# Side-chain replacements in an antibody Fv directed at RelE

The target is the addiction module toxin RelE, from a bacterium of the candidate phyla: MIRVFTIQYHPGAIKDLKKISIQWQVKIKRAIKDLCSNPYRGKKLQGELDNLYAIRIWPYRVIYKIHKQEIKIIILHIGHRQGVYS

The starting binder is an antibody Fv: VH: QVQLQQSGGGSVKPGGSLKLSCSASGFTSEYYTMSWVRQTPEKRLEWVASMPSERNLNYPDTVKGRFTISRDTVKNIVYLQMSSLRSEDTAMYYCVRVEGYRDYWGQGTTVTVSS VL: DVLLTQTPLSLPVSLGEQASISCRSSQSLQQSDEYNYFEWYLQKPGQSPKLLIYKISNRASGVPDRFSGSGSGTDFTLKISRVEAEDLGIYYCFQVLNGLQTFGGGTKLEIK

Predicted structure:
């Protein structure tokens, strides 16, 4: 059968999302849910950590990890595009 | 205690229409595909519709343009609207809910298309 | 346009025997593509079909280890090392290839 990826939010990503306005939360959650059927539409992030991806919902960015064997996506971070020094 | 309960089958003449329903209860996952699979009298299995998301609907060429999968998220009901029915559409129709590598099948609904 | 051909169509076996069911696809499955995959289903008498094997060789939850799947490309095999009475039913292979979902014609396993 055609199968979709499940979404799991890292606790930090849940906290990030709650800091964002309700209108933007709806848009971000919709974009995240669309990853279930198209997990690789995000931009692959370069670096030591394989299988990290980002999608943009301007002005926000969502960072996530793909666990293809378990057909699972873990949402790691949701933040403003400008970034933060921390 | 998860359950898929099907309804809406029956007998219809060629060219007719039917709307099948599949009611879900007891499920907790938000991440699933709904599909329709039919079993012919010869015991062949045929995929006829899948909905990985509300924006991604898939059909084989044999039913494309005649069958429409849809859902009511408030009632937790998935539908198969069938039109321009043919004798070849005679089958047991199953709704299938897919959550990762777990499949849940309804009890099946019989559709008979004959003169 | 994908065809899955199962052999044999009917497979009578004695309890405790090994059973082997073959499935050949008209188009090759690329194993490195996670959007294209191969599965086995079992339909026991009077029941709905149920997932048995996913991604060629992985047993679904609750499936005994006497079931094993193998294969690549166009040729796939399901083996039952020691057939039990509860294994009676129709076995279907299944393939997702470029969004197309195809079942094999079925193999009826019969216990004498």
């Amino acid at each position: 059968m055609i199968r979709v990826f499940t979404i799991q939010y890292h606790p930090g990503a849940i906290k990030d999302l709650k800091k964002i306005s309700i209108q933007w939360q709806v848009k971000i959650k919709r974009a995240i849910k669309d990853l279930c059927s198209n997990p690789y539409r995000g931009k692959k992030l370069q670096g030591e950590l394989d299988n990290l991806y980002a999608i943009r919902i301007w002005p926000y960015r969502v960072i996530y990890k793909i666990h293809k064997q378990e057909i699972k996506i873990i949402i790691l971070h949701i933040g403003h595009r400008q970034g933060v020094y921390s | 205690q998860v359950q898929l309960q099907q309804s809406g089958g029956g007998s219809v003449k060629p060219g007719g229409s039917l709307k099948l329903s599949c009611s879900a209860s007891g499920f907790t996952s938000e991440y699933y595909t709904m599909s329709w699979v039919r079993q012919t009298p010869e015991k062949r299995l045929e995929w006829v519709a899948s909905m990985p998301s509300e924006r991604n609907l898939n059909y084989p060429d044999t039913v494309k343009g005649r069958f429409t999968i849809s859902r009511d998220t408030v009632k937790n009901i998935v539908y198969l609207q069938m039109s321009s029915l043919r004798s070849e559409d005679t089958a047991m129709y199953y709704c299938v809910r897919v959550e990762g590598y777990r499949d849940y099948w309804g009890q099946g609904t019989t559709v008979t298309v004959s003169s | 346009d994908v065809l899955l051909t199962q052999t044999p169509l009917s497979l009578p076996v004695s309890l405790g025997e090994q059973a082997s069911i073959s499935c050949r696809s008209s188009q090759s499955l690329q194993q490195s593509d996670e959007y294209n995959y191969f599965e086995w289903y079992l339909q026991k008498p009077g029941q709905s079909p149920k997932l048995l094997i996913y991604k060629i060789s992985n047993r679904a939850s609750g499936v005994p280890d006497r079931f094993s799947g193998s294969g690549s490309g166009t040729d796939f095999t399901l083996k039952i090392s020691r057939v039990e009475a509860e294994d009676l039913g129709i076995y279907y292979c299944f393939q997702v290839l470029n969004g197309l979902q195809t079942f094999g014609g079925g193999t009826k396993l019969e216990i004498k």

Heavy- and light-chain residues carry the prefixes H: and L: and are numbered sequentially along each chain; target residues have no prefix. The site comprises the N-terminal loop and adjoining strand, a helix bearing Lys33 and Cys36, and the regions around Tyr40 and Ile71.

All structures and binding effects described here are predicted by computation, not measured in a laboratory. Each design is made from, and compared with, the best so far, called the template.

## The light-chain edge and heavy-chain loops

L:Asp33Glu lengthens an acidic CDR-L1 residue that has no stable contact with the target. Predicted affinity is essentially unchanged, and the template keeps aspartate. The glutamate only grazes Lys68, apparently too little to matter.

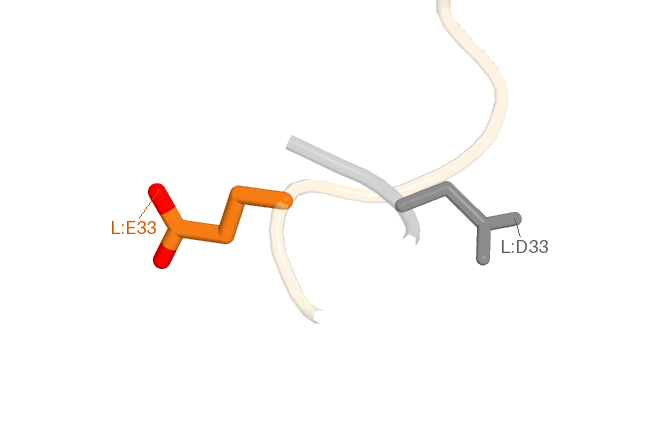
L:Asp33Glu, with the old binder superposed on the new pose and no target residue near enough to draw; close-ups show old side chains gray, new ones orange and target residues blue. In every panel, a dashed line is a polar contact in that particular model; only those that persist from model to model count as bonds in the text.

In CDR-H1, H:Thr33Leu replaces a threonine that hydrogen-bonds to the backbone of Ile2. The modelled interface improves, and this design becomes the template. Leucine lies against Ile2 and Val4, while H:Tyr31 gains contact with Lys33. Covering these aliphatic side chains seems to be worth more than the lost hydrogen bond.

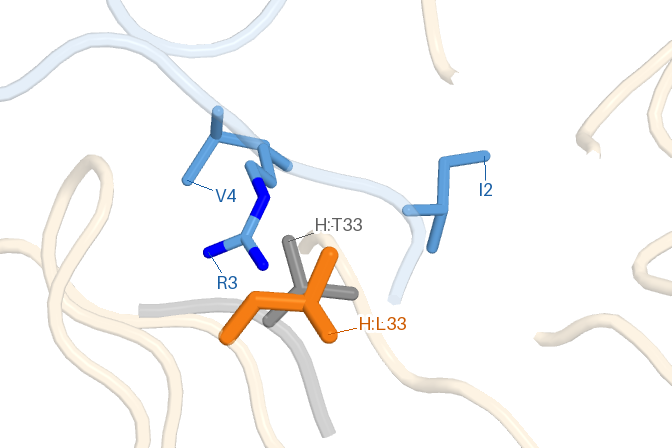
H:Thr33Leu beside Ile2, Arg3 and Val4.

H:Val98Glu puts an acid in place of a CDR-H3 valine that rests against Met1 and Arg3. Predicted affinity falls sharply, and no reliable binding pose emerges. Despite the nearby arginine, a carboxylate is probably costly to bury beside methionine.

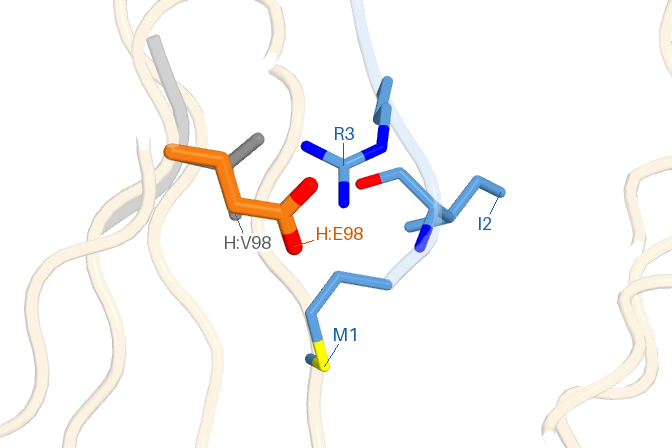
H:Val98Glu superposed on the template's pose, with Met1, Ile2 and Arg3.

Further along that loop, H:Arg102Tyr replaces a residue that only brushes Arg3. The modelled interface deteriorates severely, leaving the placement of the Fv uncertain. So slight a contact does not explain the loss; the arginine may support the loop's shape.

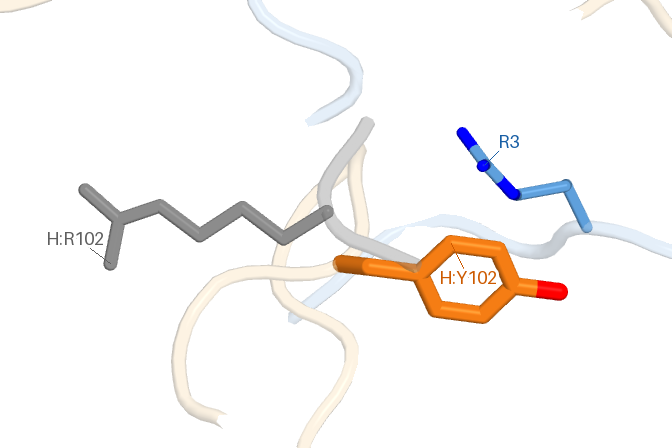
H:Arg102Tyr near Arg3.

H:Tyr31Asn removes a CDR-H1 ring that lies across Thr6, Ile7, Lys33 and Cys36. A steep fall in predicted affinity follows, with no dependable pose. A short amide presumably cannot span the strand and helix as the ring does.

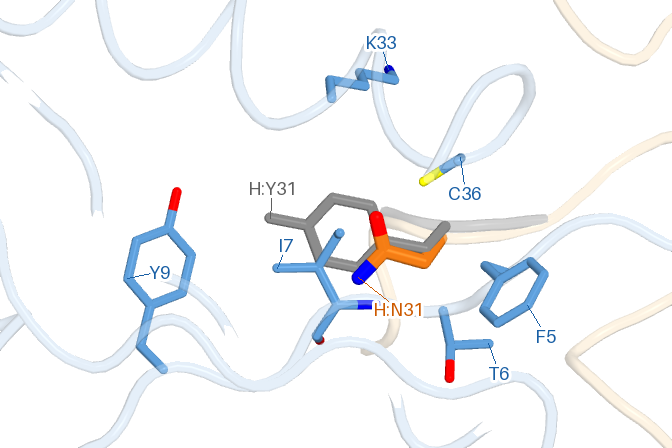
H:Tyr31Asn superposed on the template's pose, with Phe5, Thr6, Ile7, Tyr9, Lys33 and Cys36.

## CDR-H2 and its surroundings

H:Pro52Phe enlarges a CDR-H2 residue that, in the current template, makes only glancing contact with Val4 and Ser37. Predicted affinity rises, and the replacement is carried forward. Phenylalanine meets Val4, Lys33 and Cys36, probably filling a largely nonpolar space that proline leaves open. H:Tyr31 meanwhile exchanges its contact with Thr6 for packing and a hydrogen bond with Tyr9.

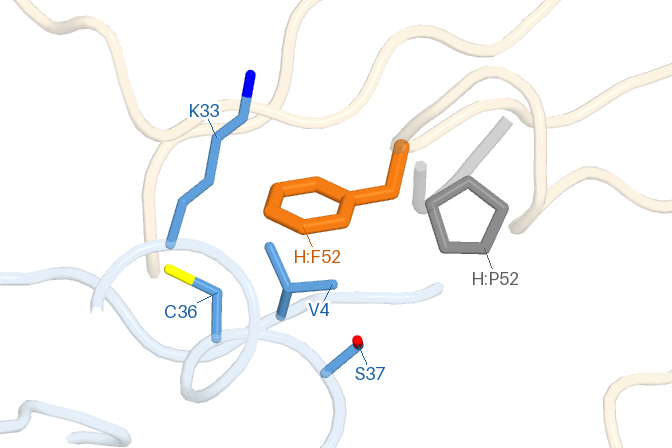
H:Pro52Phe among Val4, Lys33, Cys36 and Ser37.

H:Ser35Arg introduces a long, charged side chain in CDR-H1, where serine just reaches Met1 and Ile2. The modelled interface deteriorates drastically, and no convincing pose is found. Arginine probably lacks room here, and its charge would sit near the target's positive amino terminus and Arg3.

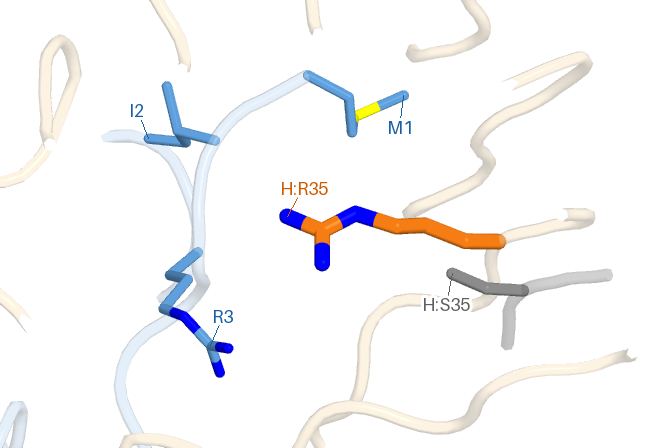
H:Ser35Arg beside Met1, Ile2 and Arg3.

H:Ser50Asn alters a CDR-H2 serine in marginal contact with Ile2. Predicted affinity holds level, so the template stands. Asparagine fits against Ile2 and L:Tyr41 gains packing with Met1, but the cost of placing an amide on a nonpolar surface may offset the closer fit.

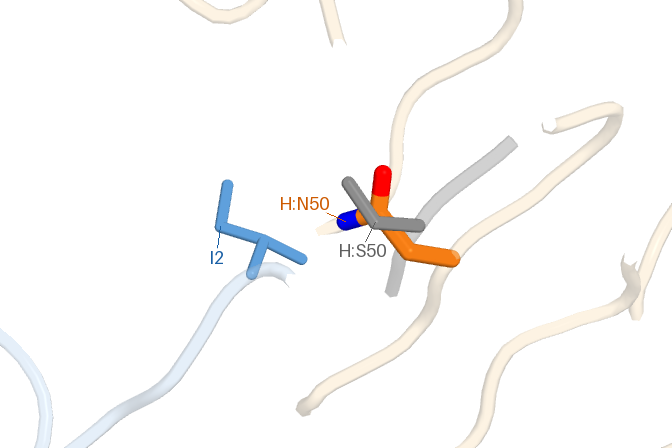
H:Ser50Asn next to Ile2.

## CDR-H3 and CDR-H1 along the N-terminal segment

H:Gly100Phe adds a ring to a CDR-H3 glycine whose backbone hydrogen-bonds to Arg3. Predicted affinity falls steeply, and the complex has no well-defined pose. The loop may need the close approach or the backbone conformations that glycine allows.

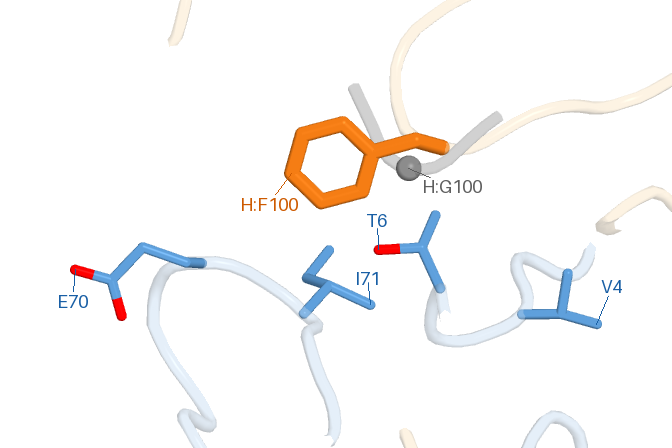
H:Gly100Phe with Val4, Thr6, Glu70 and Ile71.

H:Asp103Gly removes the CDR-H3 carboxylate that forms a salt bridge with Arg3. The modelled interface deteriorates greatly. Glycine makes no lasting contact and the pose shifts: H:Glu30 pairs with Lys33, while H:Phe52 leaves Val4 for Asp34 and H:Tyr31 leaves Tyr9 for Thr6. The original salt bridge appears to anchor the Fv in a way these contacts cannot.

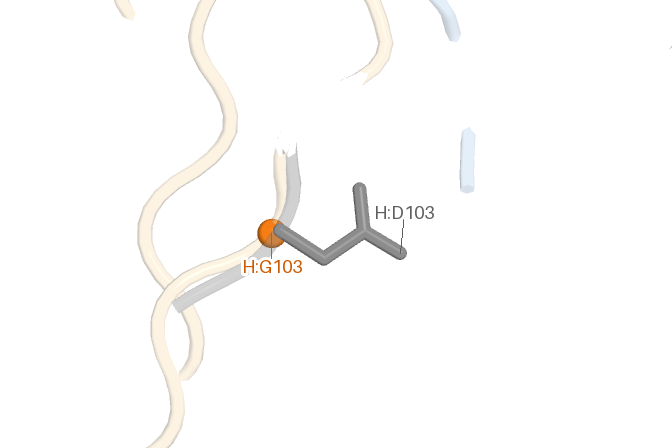
H:Asp103Gly, with the old binder superposed on the new pose and no target residue within drawing range.

H:Gly100Glu places a flexible acid at the glycine that bonds to Arg3 through its backbone. Predicted affinity falls by a large margin. Glutamate lies against Thr6 and Ile71, the backbones of H:Glu99 and H:Arg102 take over the bonding to Arg3, and H:Tyr31 loses Tyr9 and Lys33. Since both a ring and an acid are poorly tolerated, adding a side chain probably disturbs the loop in itself.

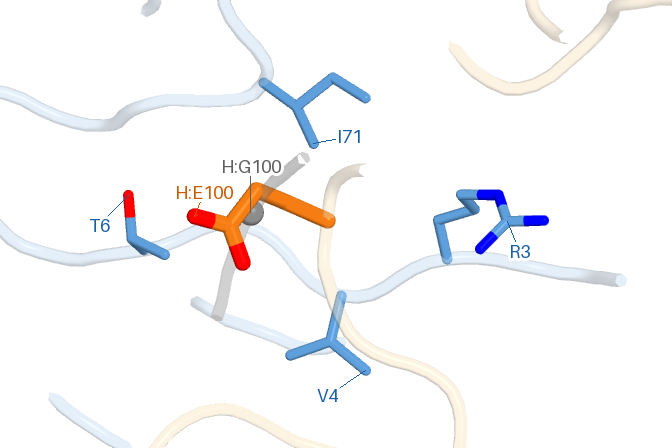
H:Gly100Glu with Arg3, Val4, Thr6 and Ile71.

H:Leu33Ala shortens the leucine that covers Ile2 and Val4. The modelled interface deteriorates, and leucine stays. Alanine retains only Val4; H:Phe52 picks up Ile2 but gives up Lys33, and H:Tyr31 loses Tyr9. Together with the threonine comparison, this suggests that the position needs enough hydrocarbon to reach both aliphatic residues.

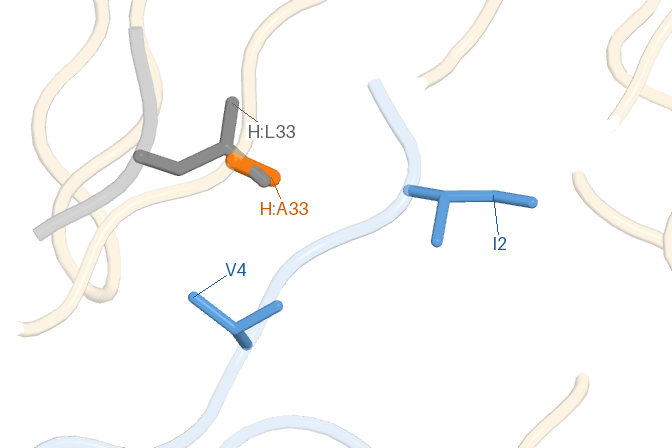
H:Leu33Ala beside Ile2 and Val4.

H:Tyr101Pro replaces a CDR-H3 tyrosine that leans on Arg3 and Ile71. Predicted affinity rises, giving a new template. Proline sits against Glu70 and Ile71, and H:Gly100 gains a main-chain hydrogen bond with the backbone of Val4, so the rigid ring may hold the loop in a shape suited to that pairing. Elsewhere, H:Tyr31 returns from Tyr9 to Thr6, and H:Arg71 no longer lies near the like charge of Lys33.

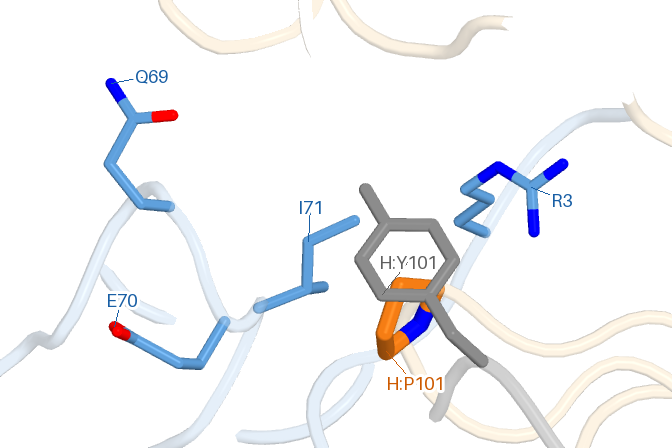
H:Tyr101Pro with Arg3, Gln69, Glu70 and Ile71.

## The CDR-H1 and CDR-L2 flanks

H:Tyr31Ser substitutes a small hydroxyl side chain for the ring spanning Thr6, Ile7, Lys33 and Cys36. The modelled interface deteriorates. Serine hydrogen-bonds to the backbone of Phe5 and still meets Ile7 and Cys36, but loses Thr6 and Lys33. As with asparagine, a small polar residue seems unable to replace the broad aromatic surface.

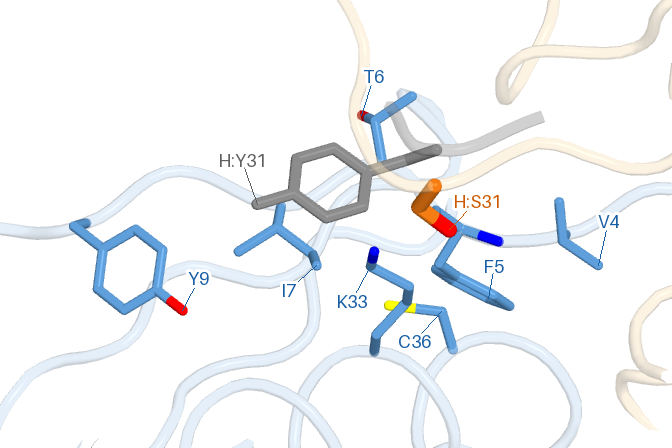
H:Tyr31Ser with Val4, Phe5, Thr6, Ile7, Tyr9, Lys33 and Cys36.

Next door, H:Tyr32Glu replaces a tyrosine that only skims Val4. Predicted affinity falls. Glutamate touches Val4 just as lightly, while L:Tyr37 loses contact with Ile2 and L:Glu34 gains packing with Lys68. The direct contacts offer no explanation, though the ring may help organize the neighbouring loops.

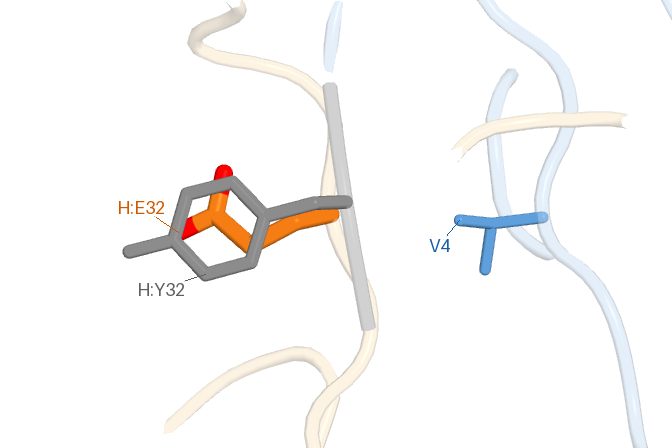
H:Tyr32Glu near Val4.

In CDR-L2, L:Lys55Gly removes a side chain that rests on Ile71. The modelled interface neither improves nor deteriorates appreciably, and lysine is retained. Glycine has no stable contact, and CDR-L1 changes partners. L:Asp33 gains a salt bridge with Lys44 as L:Glu34 loses one with Lys68, and L:Tyr35 gives up contacts with Asn38 and Pro39 while its backbone bonds to Tyr40. These gains and losses may roughly cancel.

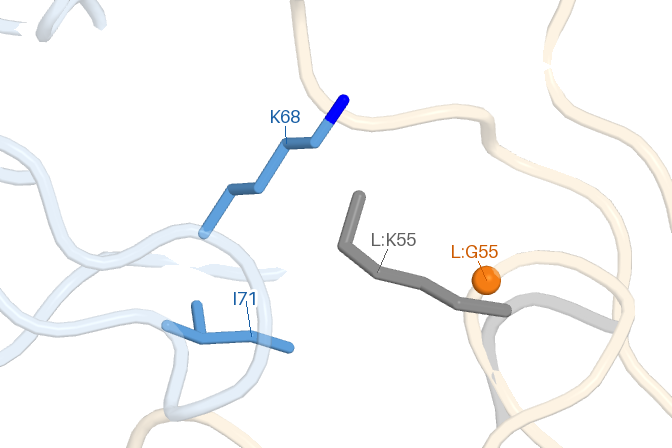
L:Lys55Gly with Lys68 and Ile71.

## The assembled interface

The best design combines H:Thr33Leu, H:Pro52Phe and H:Tyr101Pro. Its interface is modelled with confidence, and its predicted affinity is far above that of the starting Fv.

Its sequence is: VH: QVQLQQSGGGSVKPGGSLKLSCSASGFTSEYYLMSWVRQTPEKRLEWVASMFSERNLNYPDTVKGRFTISRDTVKNIVYLQMSSLRSEDTAMYYCVRVEGPRDYWGQGTTVTVSS VL: DVLLTQTPLSLPVSLGEQASISCRSSQSLQQSDEYNYFEWYLQKPGQSPKLLIYKISNRASGVPDRFSGSGSGTDFTLKISRVEAEDLGIYYCFQVLNGLQTFGGGTKLEIK

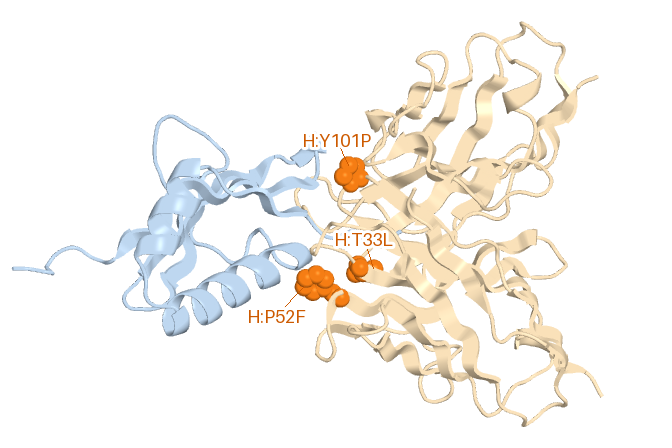
The whole final complex, with RelE pale blue, the Fv pale orange and side chains that differ from the start as orange spheres.

The predictions favor a binder that encloses RelE's N-terminal segment. Met1 sits among H:Val37, H:Val96, H:Val98, H:Trp105 and L:Phe94, while L:Tyr37, L:Glu39, L:Tyr41 and L:Gln101 hydrogen-bond to the segment's backbone. Arg3 pairs with H:Asp103 and L:Glu39. Of these binder residues, only H:Val98 and H:Asp103 are tested by replacement, and the results favor a nonpolar side chain at the first and an acid at the second.

Towards the helix, the models prefer substantial hydrophobic side chains: leucine at H:33 over Ile2 and Val4, phenylalanine at H:52 between Val4 and the helix, and tyrosine at H:31 across strand and helix. In CDR-H3 they favor glycine at H:100 followed by proline, with the backbone meeting Arg3 and Val4.

The computed results argue against charged replacements at H:35 and H:98 near Met1, added side chains at H:100, and smaller residues at H:31 or H:33. They also favor keeping H:Tyr32 and H:Arg102, although both scarcely touch the target. The replacements tried at L:33, L:55 and H:50 leave predicted affinity about the same, suggesting more latitude there.